Q: A tryptophan in a surface loop, with leucines and prolines nearby, marks this site on a CheW-like domain-containing protein from unclassified Nitrosomonadales. The binder is a 64-residue miniprotein with three helices.

Target: MDELASVKAVGSEETAISDWLLPSVALDRFEPPEGMVLSDTVEKEAGRYGFRVGSLGLLMQLGVGSEVMELPAIWTLPGAPPWLLGLINLRGNLVPVFELRILLGMEPRVADQKPLVLVFDQGEKAVGILIEDFPVPLSALHALPNLPQLPTALSGHVRTGYVKDSSIWLEFDHSSFFEEINRQVTQ

Starting binder: MKKEYSSSQELIFKLLEFSLEFVKDKLKRGDLNEEDKEFFRIFKDNNFEDARELLRFLIKIKRR

Predicted structure:
């Protein structure tokens, strides 16, 4: 009989059916892995995600969907400000990609560095920034009683500062930050 | 009631609008580089009059 065939069929069929028809996928809101967290098991250990813009440590707000990718083809816009890298097509949606280092008045990017793109949110609301390396999971963060002095552009867009192992991580409110950019551009 | 764009789409619209005006000014001076020409060609090839039409076209392109 086909004992090997049944084992093979069960493996492939169950996995496919499970992914398409049940819980995390049953809501059918996504195709790629959900943000930074790929599996149910990892979520309990992940805590918060930190990322770098230059030497600046930023912390993802809880509940923000996001994804990280290698820098894809960028559609540059003539005459655009230097802090706008351009537009990318992410699964049929236009996503603006920003060079946050310029917006924050930080040192220029070194030519031999290959940044990644961190995309916040999904669909029509998505925005991207250049980051230095893949975000890292952080736990056991200790809240700071006071924020350090911030770049002017970040003022009002950082909720809480945290410390872990002598490194500071600033909780970045991307929504308020990019709404302010939008206001400045559309005003 | 007009369908409102998301904040990201509003930003894109204004940037496209700015780029279109920027390229139009360079066209008057005969000063288009290759990137400017490619940007402007999109408008000509699709007979778009303004950035609103371009944005609608780009948004209509769904994933494949």
């Amino acid at each position: 009989m086909d004992e090997l065939a049944s084992v093979k069929a069960v493996g492939s069929e169950e996995t496919a059916i499970s992914d398409w028809l049940l819980p995390s996928v049953a809501l059918d809101r996504f195709e790629p892995p959900e943000g930074m967290v790929l599996s149910d098991t990892v979520e309990k250990e992940a805590g918060r995600y930190g990322f770098r813009v230059g030497s600046l440590g930023l912390l993802m707000q809880l509940g923000v969907g996001s994804e990280v990718m290698e820098l894809p083809a960028i559609w540059t816009l003539p005459g655009a400000p230097p802090w706008l890298l351009g537009l990318i097509n992410l699964r049929g949606n236009l996503v603006p990609v920003f060079e946050l280092r310029i917006l924050l008045g930080m040192e220029p990017r070194v030519a031999d560095q290959k940044p990644l793109v961190l995309v916040f949110d999904q669909g029509e609301k998505a925005v991207g920034i250049l980051i230095e390396d893949f975000p890292v999971p952080l736990s056991a963060l200790h809240a700071l009683p006071n924020l350090p002095q911030l770049p002017t552009a970040l003022s009002g867009h950082v909720r809480t500062g945290y410390v872990k192992d002598s490194s500071i991580w600033l909780e970045f409110d991307h929504s308020s930050f990019f709404e302010e950019i939008n206001r400045q551009v559309t005003q | 009631m007009k369908k409102e764009y998301s904040s990201s789409q509003e930003l894109i619209f204004k940037l496209l609008e700015f780029s279109l005006e920027f390229v139009k000014d360079k066209l008057k001076r005969g000063d288009l580089n290759e990137e400017d020409k490619e940007f402007f060609r999109i408008f000509k090839d699709n007979n778009f009059e303004d950035a609103r039409e371009l944005l609608r076209f780009l948004i209509k392109i769904k994933r494949r």

How do they meet?

A: The binder's first helix runs along a largely hydrophobic stretch of the target, while its other helices reach that tryptophan, Trp75. All structures and effects on binding here are computed, not measured, and may be mistaken.

Q: The first round tries Lys62Ala in the binder's third helix, where the lysine just grazes the target's Gly92. Gain, loss or no change?

A: A predicted gain, making this the current lead. Ala62 sits against the target's Gly92 and Leu94, and its backbone hydrogen-bonds to Asn89. A small side chain probably lets the helix end come closer, although binder Ile42 and Leu58 each give up some packing.

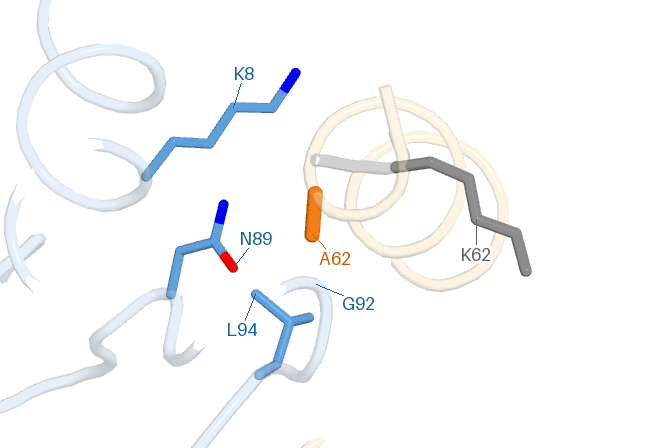
Lys62Ala near the target's Asn89, Gly92 and Leu94, with the old side chain gray, the new one orange and target residues blue. Each close-up shows one of several predicted models, with close polar atoms joined by dashes; the text follows the consensus of the predictions, so the two can differ.

Q: Arg64, at the binder's tail, has no lasting contact with the target. Should I worry about Arg64Trp?

A: Yes, binding is predicted to worsen. The tryptophan finds no steady partner either, so the contacts don't explain the loss.

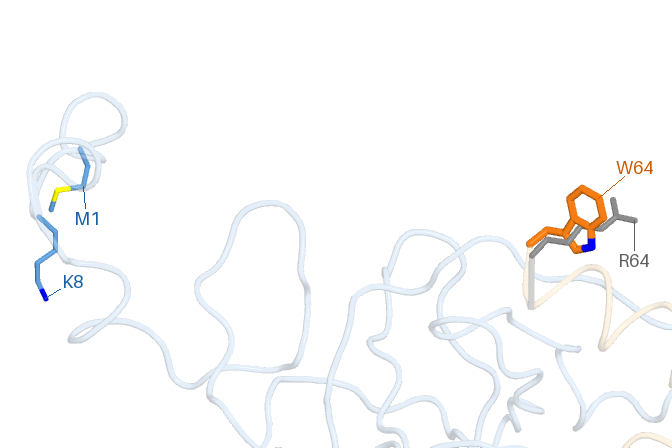
Arg64Trp with the target's Met1 and Lys8.

Q: Lys14, in the first helix, rests against the target's Thr186. Which way does Lys14Asn move binding?

A: Downward, in the prediction. Asparagine keeps that contact and hydrogen-bonds to the target's Asn182, but the binder shifts. The shorter side chain may make its bond at the expense of the wider fit.

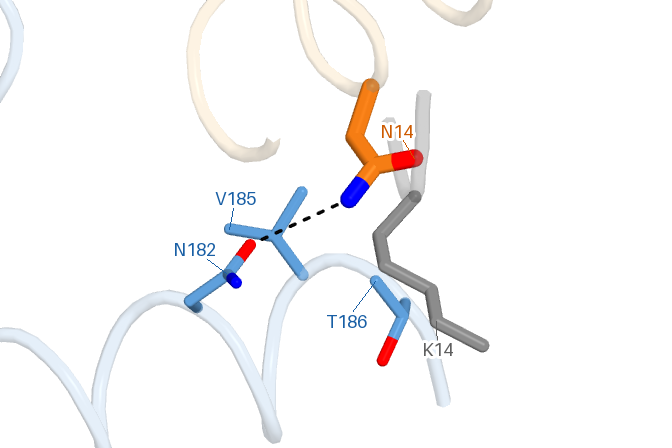
Lys14Asn beside the target's Asn182, Val185 and Thr186.

Q: Leu58, in the third helix, lies against the target's Trp75. Is Leu58His a gain, a loss or neither?

A: A predicted loss. Histidine hydrogen-bonds to the backbone of the target's Gly92 but leaves Trp75. That polar bond seems a poor trade for hydrophobic cover on the ring.

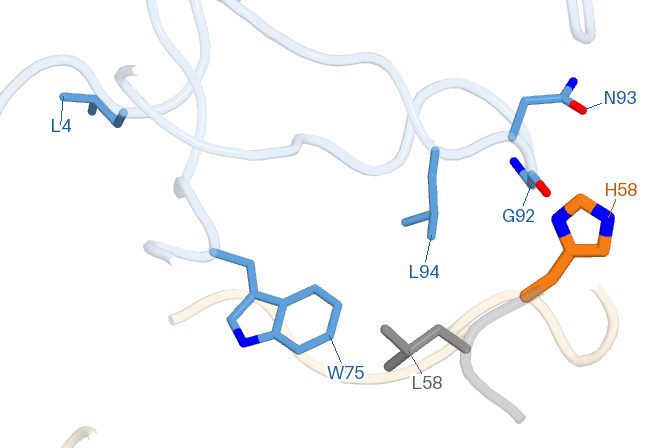
Leu58His among the target's Trp75, Gly92 and Leu94.

Q: Phe39, in the second helix, touches the target's Trp75 and Pro78. Could Phe39Ala hurt?

A: Yes, predicted binding is far worse. Alanine reaches neither residue, the binder shifts, and its Glu35 loses a hydrogen bond to the target's Thr76, among other rearrangements. The phenyl ring probably anchors this helix on the loop.

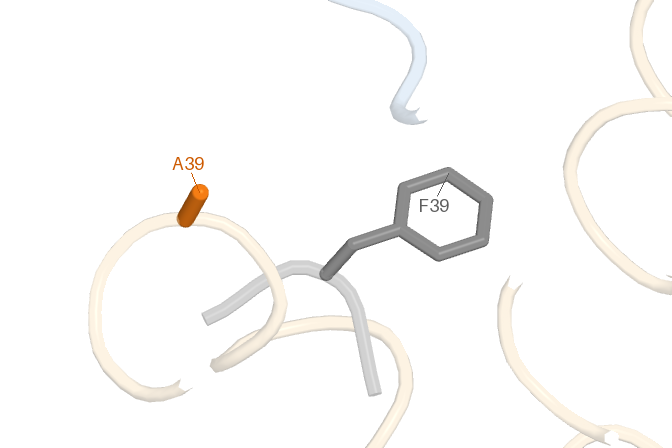
Phe39Ala, with no target residue close enough to be drawn.

Q: Ser8, early in the first helix, touches the target's Lys125 and hydrogen-bonds to the backbone of Ala126. What direction does Ser8Met take?

A: Neither, as modelled binding stays about level. Methionine gives up the bond but lies against the target's Lys125 and Val127, so added packing may compensate. The current lead keeps serine.

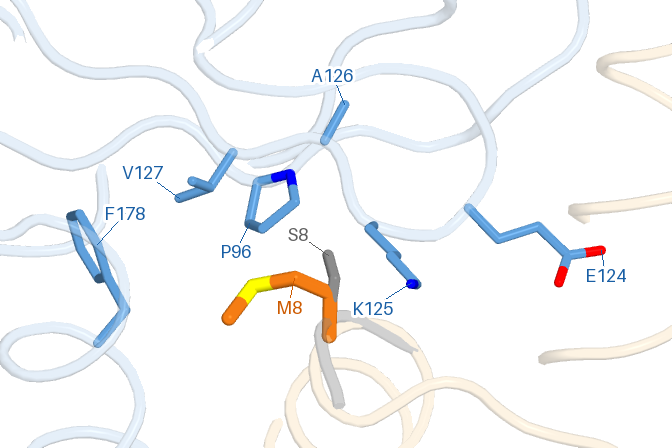
Ser8Met near the target's Lys125, Ala126 and Val127.

Q: Ser19, in the same helix, nestles against the target's Pro78 and hydrogen-bonds to its backbone. Gain, loss or no change from Ser19Gln?

A: A large predicted loss. The variant has no reliable placement on the target, so its contacts are uncertain. Glutamine may simply be too long for a spot where serine already reaches the backbone.

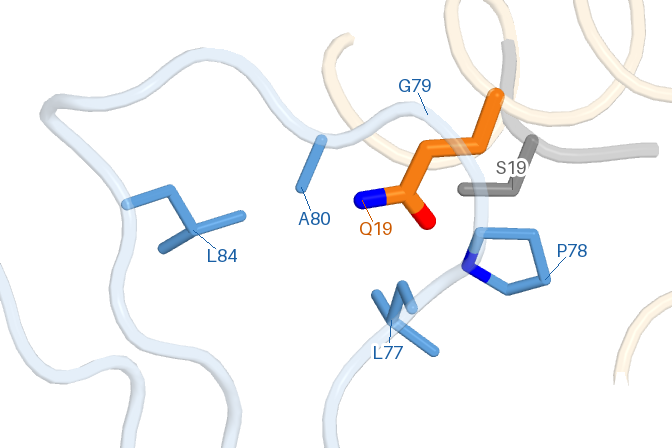
Ser19Gln by the target's Leu77, Pro78 and Gly79.

Q: Ile61, in the third helix, makes no steady contact in the current lead. Is Ile61Trp cause for concern?

A: Yes, binding is expected to weaken. The tryptophan only brushes the target's Asn89, apparently adding bulk without finding a pocket.

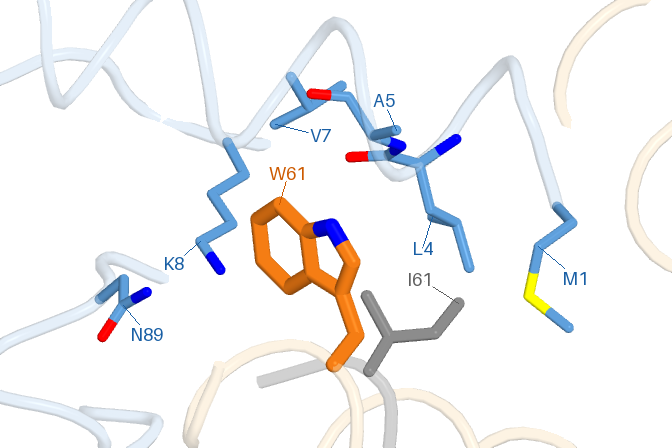
Ile61Trp near the target's Leu4, Lys8 and Asn89.

Q: Nearby, the binder's Ile59 skims the target's Leu94. Does Ile59Phe send binding up or down?

A: Sharply down, by prediction. Yet Phe59 and binder Leu58 both now meet Leu94, and binder Arg63 touches the target's Gly92. These added contacts don't account for the drop, though the ring might strain the helix bundle.

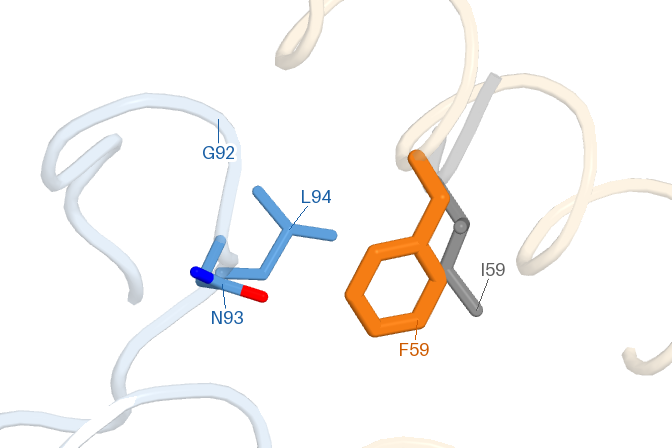
Ile59Phe with the target's Gly92, Asn93 and Leu94.

Q: Ala62 touches the target's Gly92 and Leu94, with a backbone bond to Asn89. Gain, loss or no change from Ala62Gln?

A: A large computed loss. Glutamine hydrogen-bonds to Asn89 and touches Leu94, but the backbone bond and the Gly92 contact disappear. Both lysine and glutamine trail alanine, which suggests that this position needs to be small.

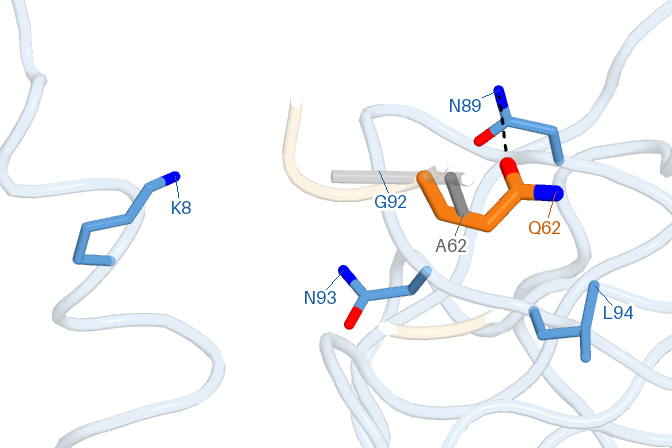
Ala62Gln beside the target's Asn89, Gly92 and Leu94.

Q: Phe18, in the first helix, leans on the target's Gly79. I'm worried about Phe18Ser. Should I be?

A: No, it seems to leave predicted binding alone. Serine makes no lasting contact, so the ring probably contributes little at this edge of the interface. The replacement is not carried forward.

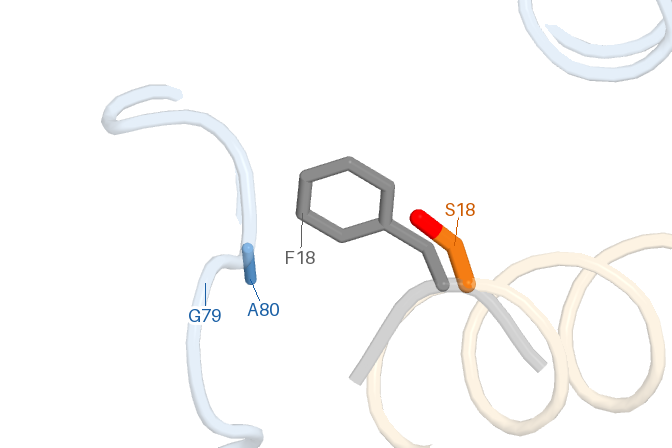
Phe18Ser next to the target's Gly79 and Ala80.

Q: A turn earlier, the binder's Leu15 meets the target's Leu84. Which direction for Leu15Val?

A: No real movement is predicted, and leucine stays. Valine touches the target's Leu77 as well as Leu84, while contact with its Val185 passes from binder Leu11 to Lys14. Either aliphatic side chain appears to suit this greasy patch.

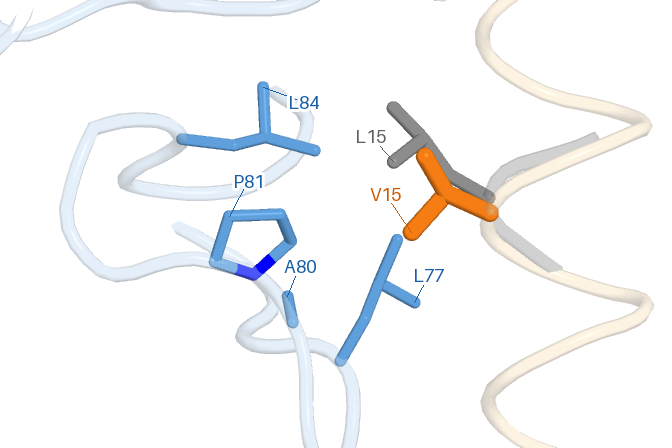
Leu15Val among the target's Leu77, Pro81 and Leu84.

Q: Leu55, in the third helix, has only a glancing contact with the target's Leu94. Is Leu55Val a gain, a loss or neither?

A: A large predicted loss. Valine grazes Leu94 just as lightly. Binder Lys14 gains hydrogen bonds to the target's Asn182, but Ala62 slips off Leu94 and Ser6 loses its packing with the target's Glu124. The cause may be internal, since valine is smaller and less at home in a helix.

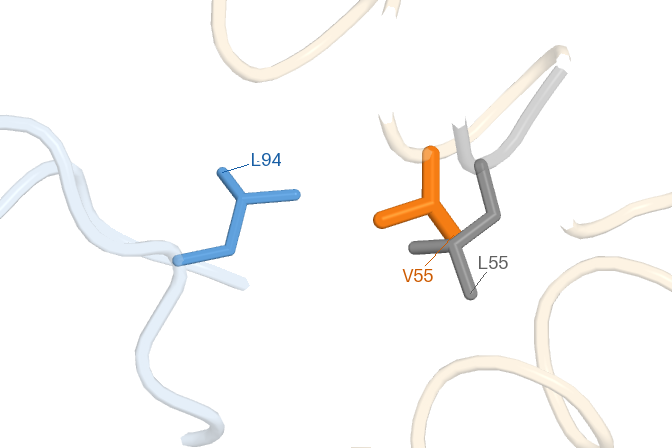
Leu55Val with the target's Leu94.

Q: Asp36, in the second helix, lightly brushes the target's Pro78. Might Asp36Glu damage binding?

A: No, it is predicted to enhance it, and this variant becomes the current lead. Glu36 still only brushes Pro78, but the binder settles differently. Its Lys14 hydrogen-bonds to the side chain and backbone of the target's Asn182, and its Glu35 meets the target's Trp20, while Ala62 leaves Gly92. The benefit looks indirect, perhaps through glutamate's greater preference for helices.

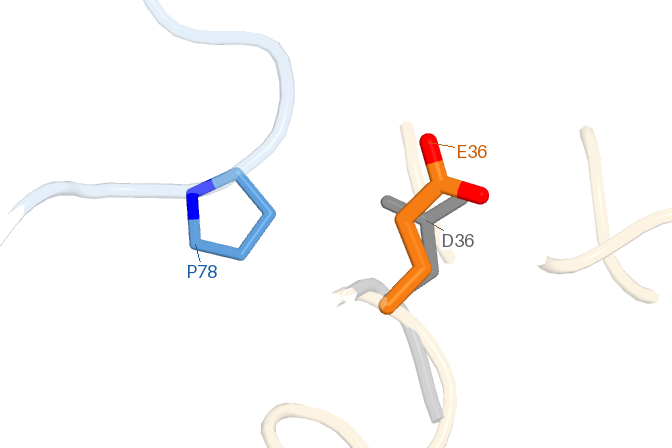
Asp36Glu beside the target's Pro78.

Q: Glu10, in the first helix, is just within reach of the target's Asn182. Up or down with Glu10Gln?

A: Down, according to the prediction. Glutamine's own contact is equally faint, but the binder moves. Ala62 regains the target's Gly92, while Lys14 loses its bonds to Asn182 and Glu35 leaves Trp20. The negative charge may help position Lys14, one helical turn away.

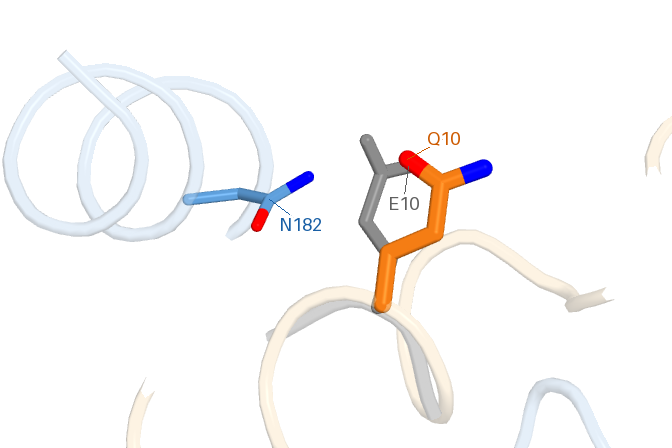
Glu10Gln near the target's Asn182.

Q: Ser8 still touches the target's Lys125 and bonds to the Ala126 backbone. Gain, loss or no change from Ser8Pro?

A: A predicted loss. Proline touches the target's Pro96, Lys125 and Val127 but drops the Ala126 bond. The binder shifts, and its Ser7 bonds to the target's Asn182 as Lys14 lets go. Methionine gave up the Ala126 bond without a predicted cost, so proline's rigid backbone is the likelier cause.

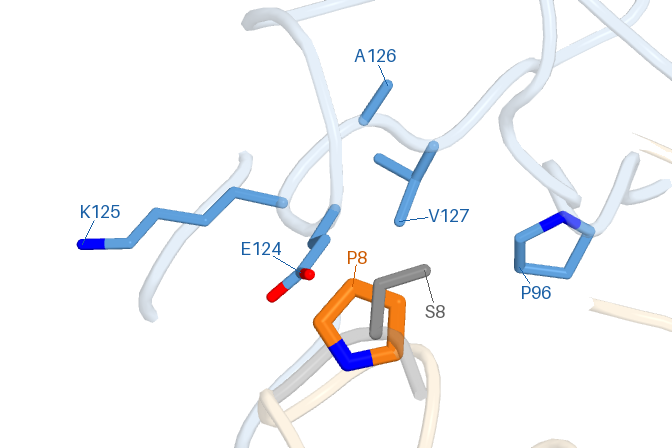
Ser8Pro by the target's Pro96, Lys125 and Val127.

Q: In the current lead, the binder's Ile61 now rests on the target's Pro23 and Ser24. Should Ile61Leu worry me?

A: No, modelled binding hardly changes, and isoleucine stays. Leucine keeps both contacts, probably because it is so similar in size and character. Elsewhere, binder Glu38 meets the target's Leu22, while Phe39 leaves Trp20 and Leu58 leaves Pro23.

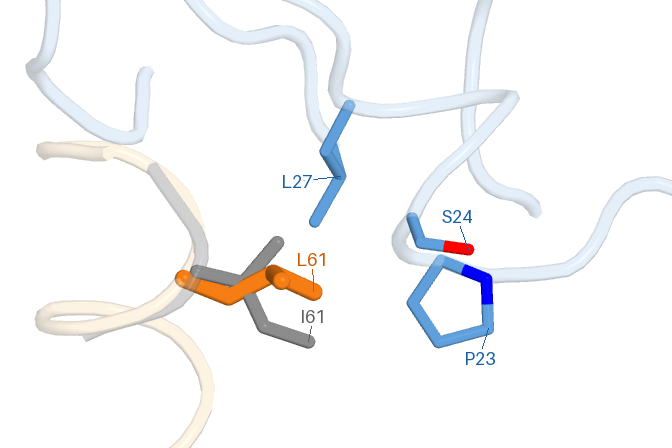
Ile61Leu with the target's Pro23, Ser24 and Leu27.

Q: Which design comes out best overall?

A: The one carrying Asp36Glu/Lys62Ala. It is predicted to bind far better than the start, with a confidently modelled interface.

Final binder: MKKEYSSSQELIFKLLEFSLEFVKDKLKRGDLNEEEKEFFRIFKDNNFEDARELLRFLIKIARR

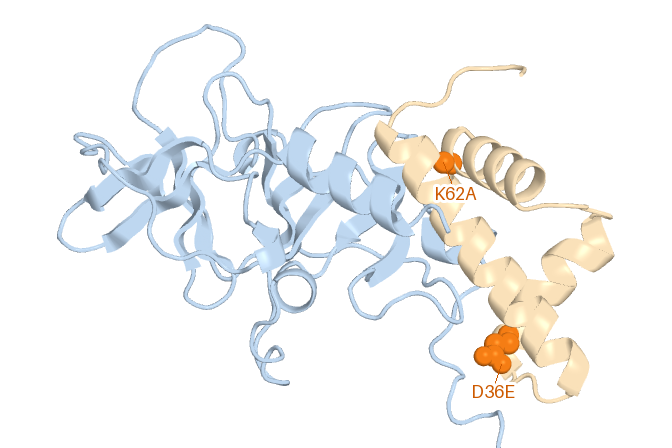
The final complex, with the target pale blue, the binder pale orange and the side chains that differ from the start as orange spheres.

Q: What does this target want from a binder?

A: The predictions favor hydrophobic cover around the target's Trp75 and Pro78, from an aromatic ring at binder position 39 and a leucine at 58. The first helix extends that cover: Leu11 meets the target's Phe98 and Val185, Ile12 its Leu87, Leu94 and Pro96, and Leu16 its Trp75 and Leu77, though these three are untested by replacement.

Small side chains are favored where the binder approaches closely, with serine at 19 against the target's Pro78 and alanine at 62 beside its Asn89. The predictions also prefer lysine at 14, reaching the target's Asn182, glutamate at 10 and 36, and leucine at 55. There is more latitude elsewhere in the binder: position 8 accepts methionine, 15 valine, 18 serine and 61 leucine.

They argue against longer side chains at 19 or 62, bulky aromatics at 59, 61 or 64, proline at 8, and shrinking 39 or 55. An extra contact or hydrogen bond is not enough in these models, since several variants gain one and are still predicted to bind worse.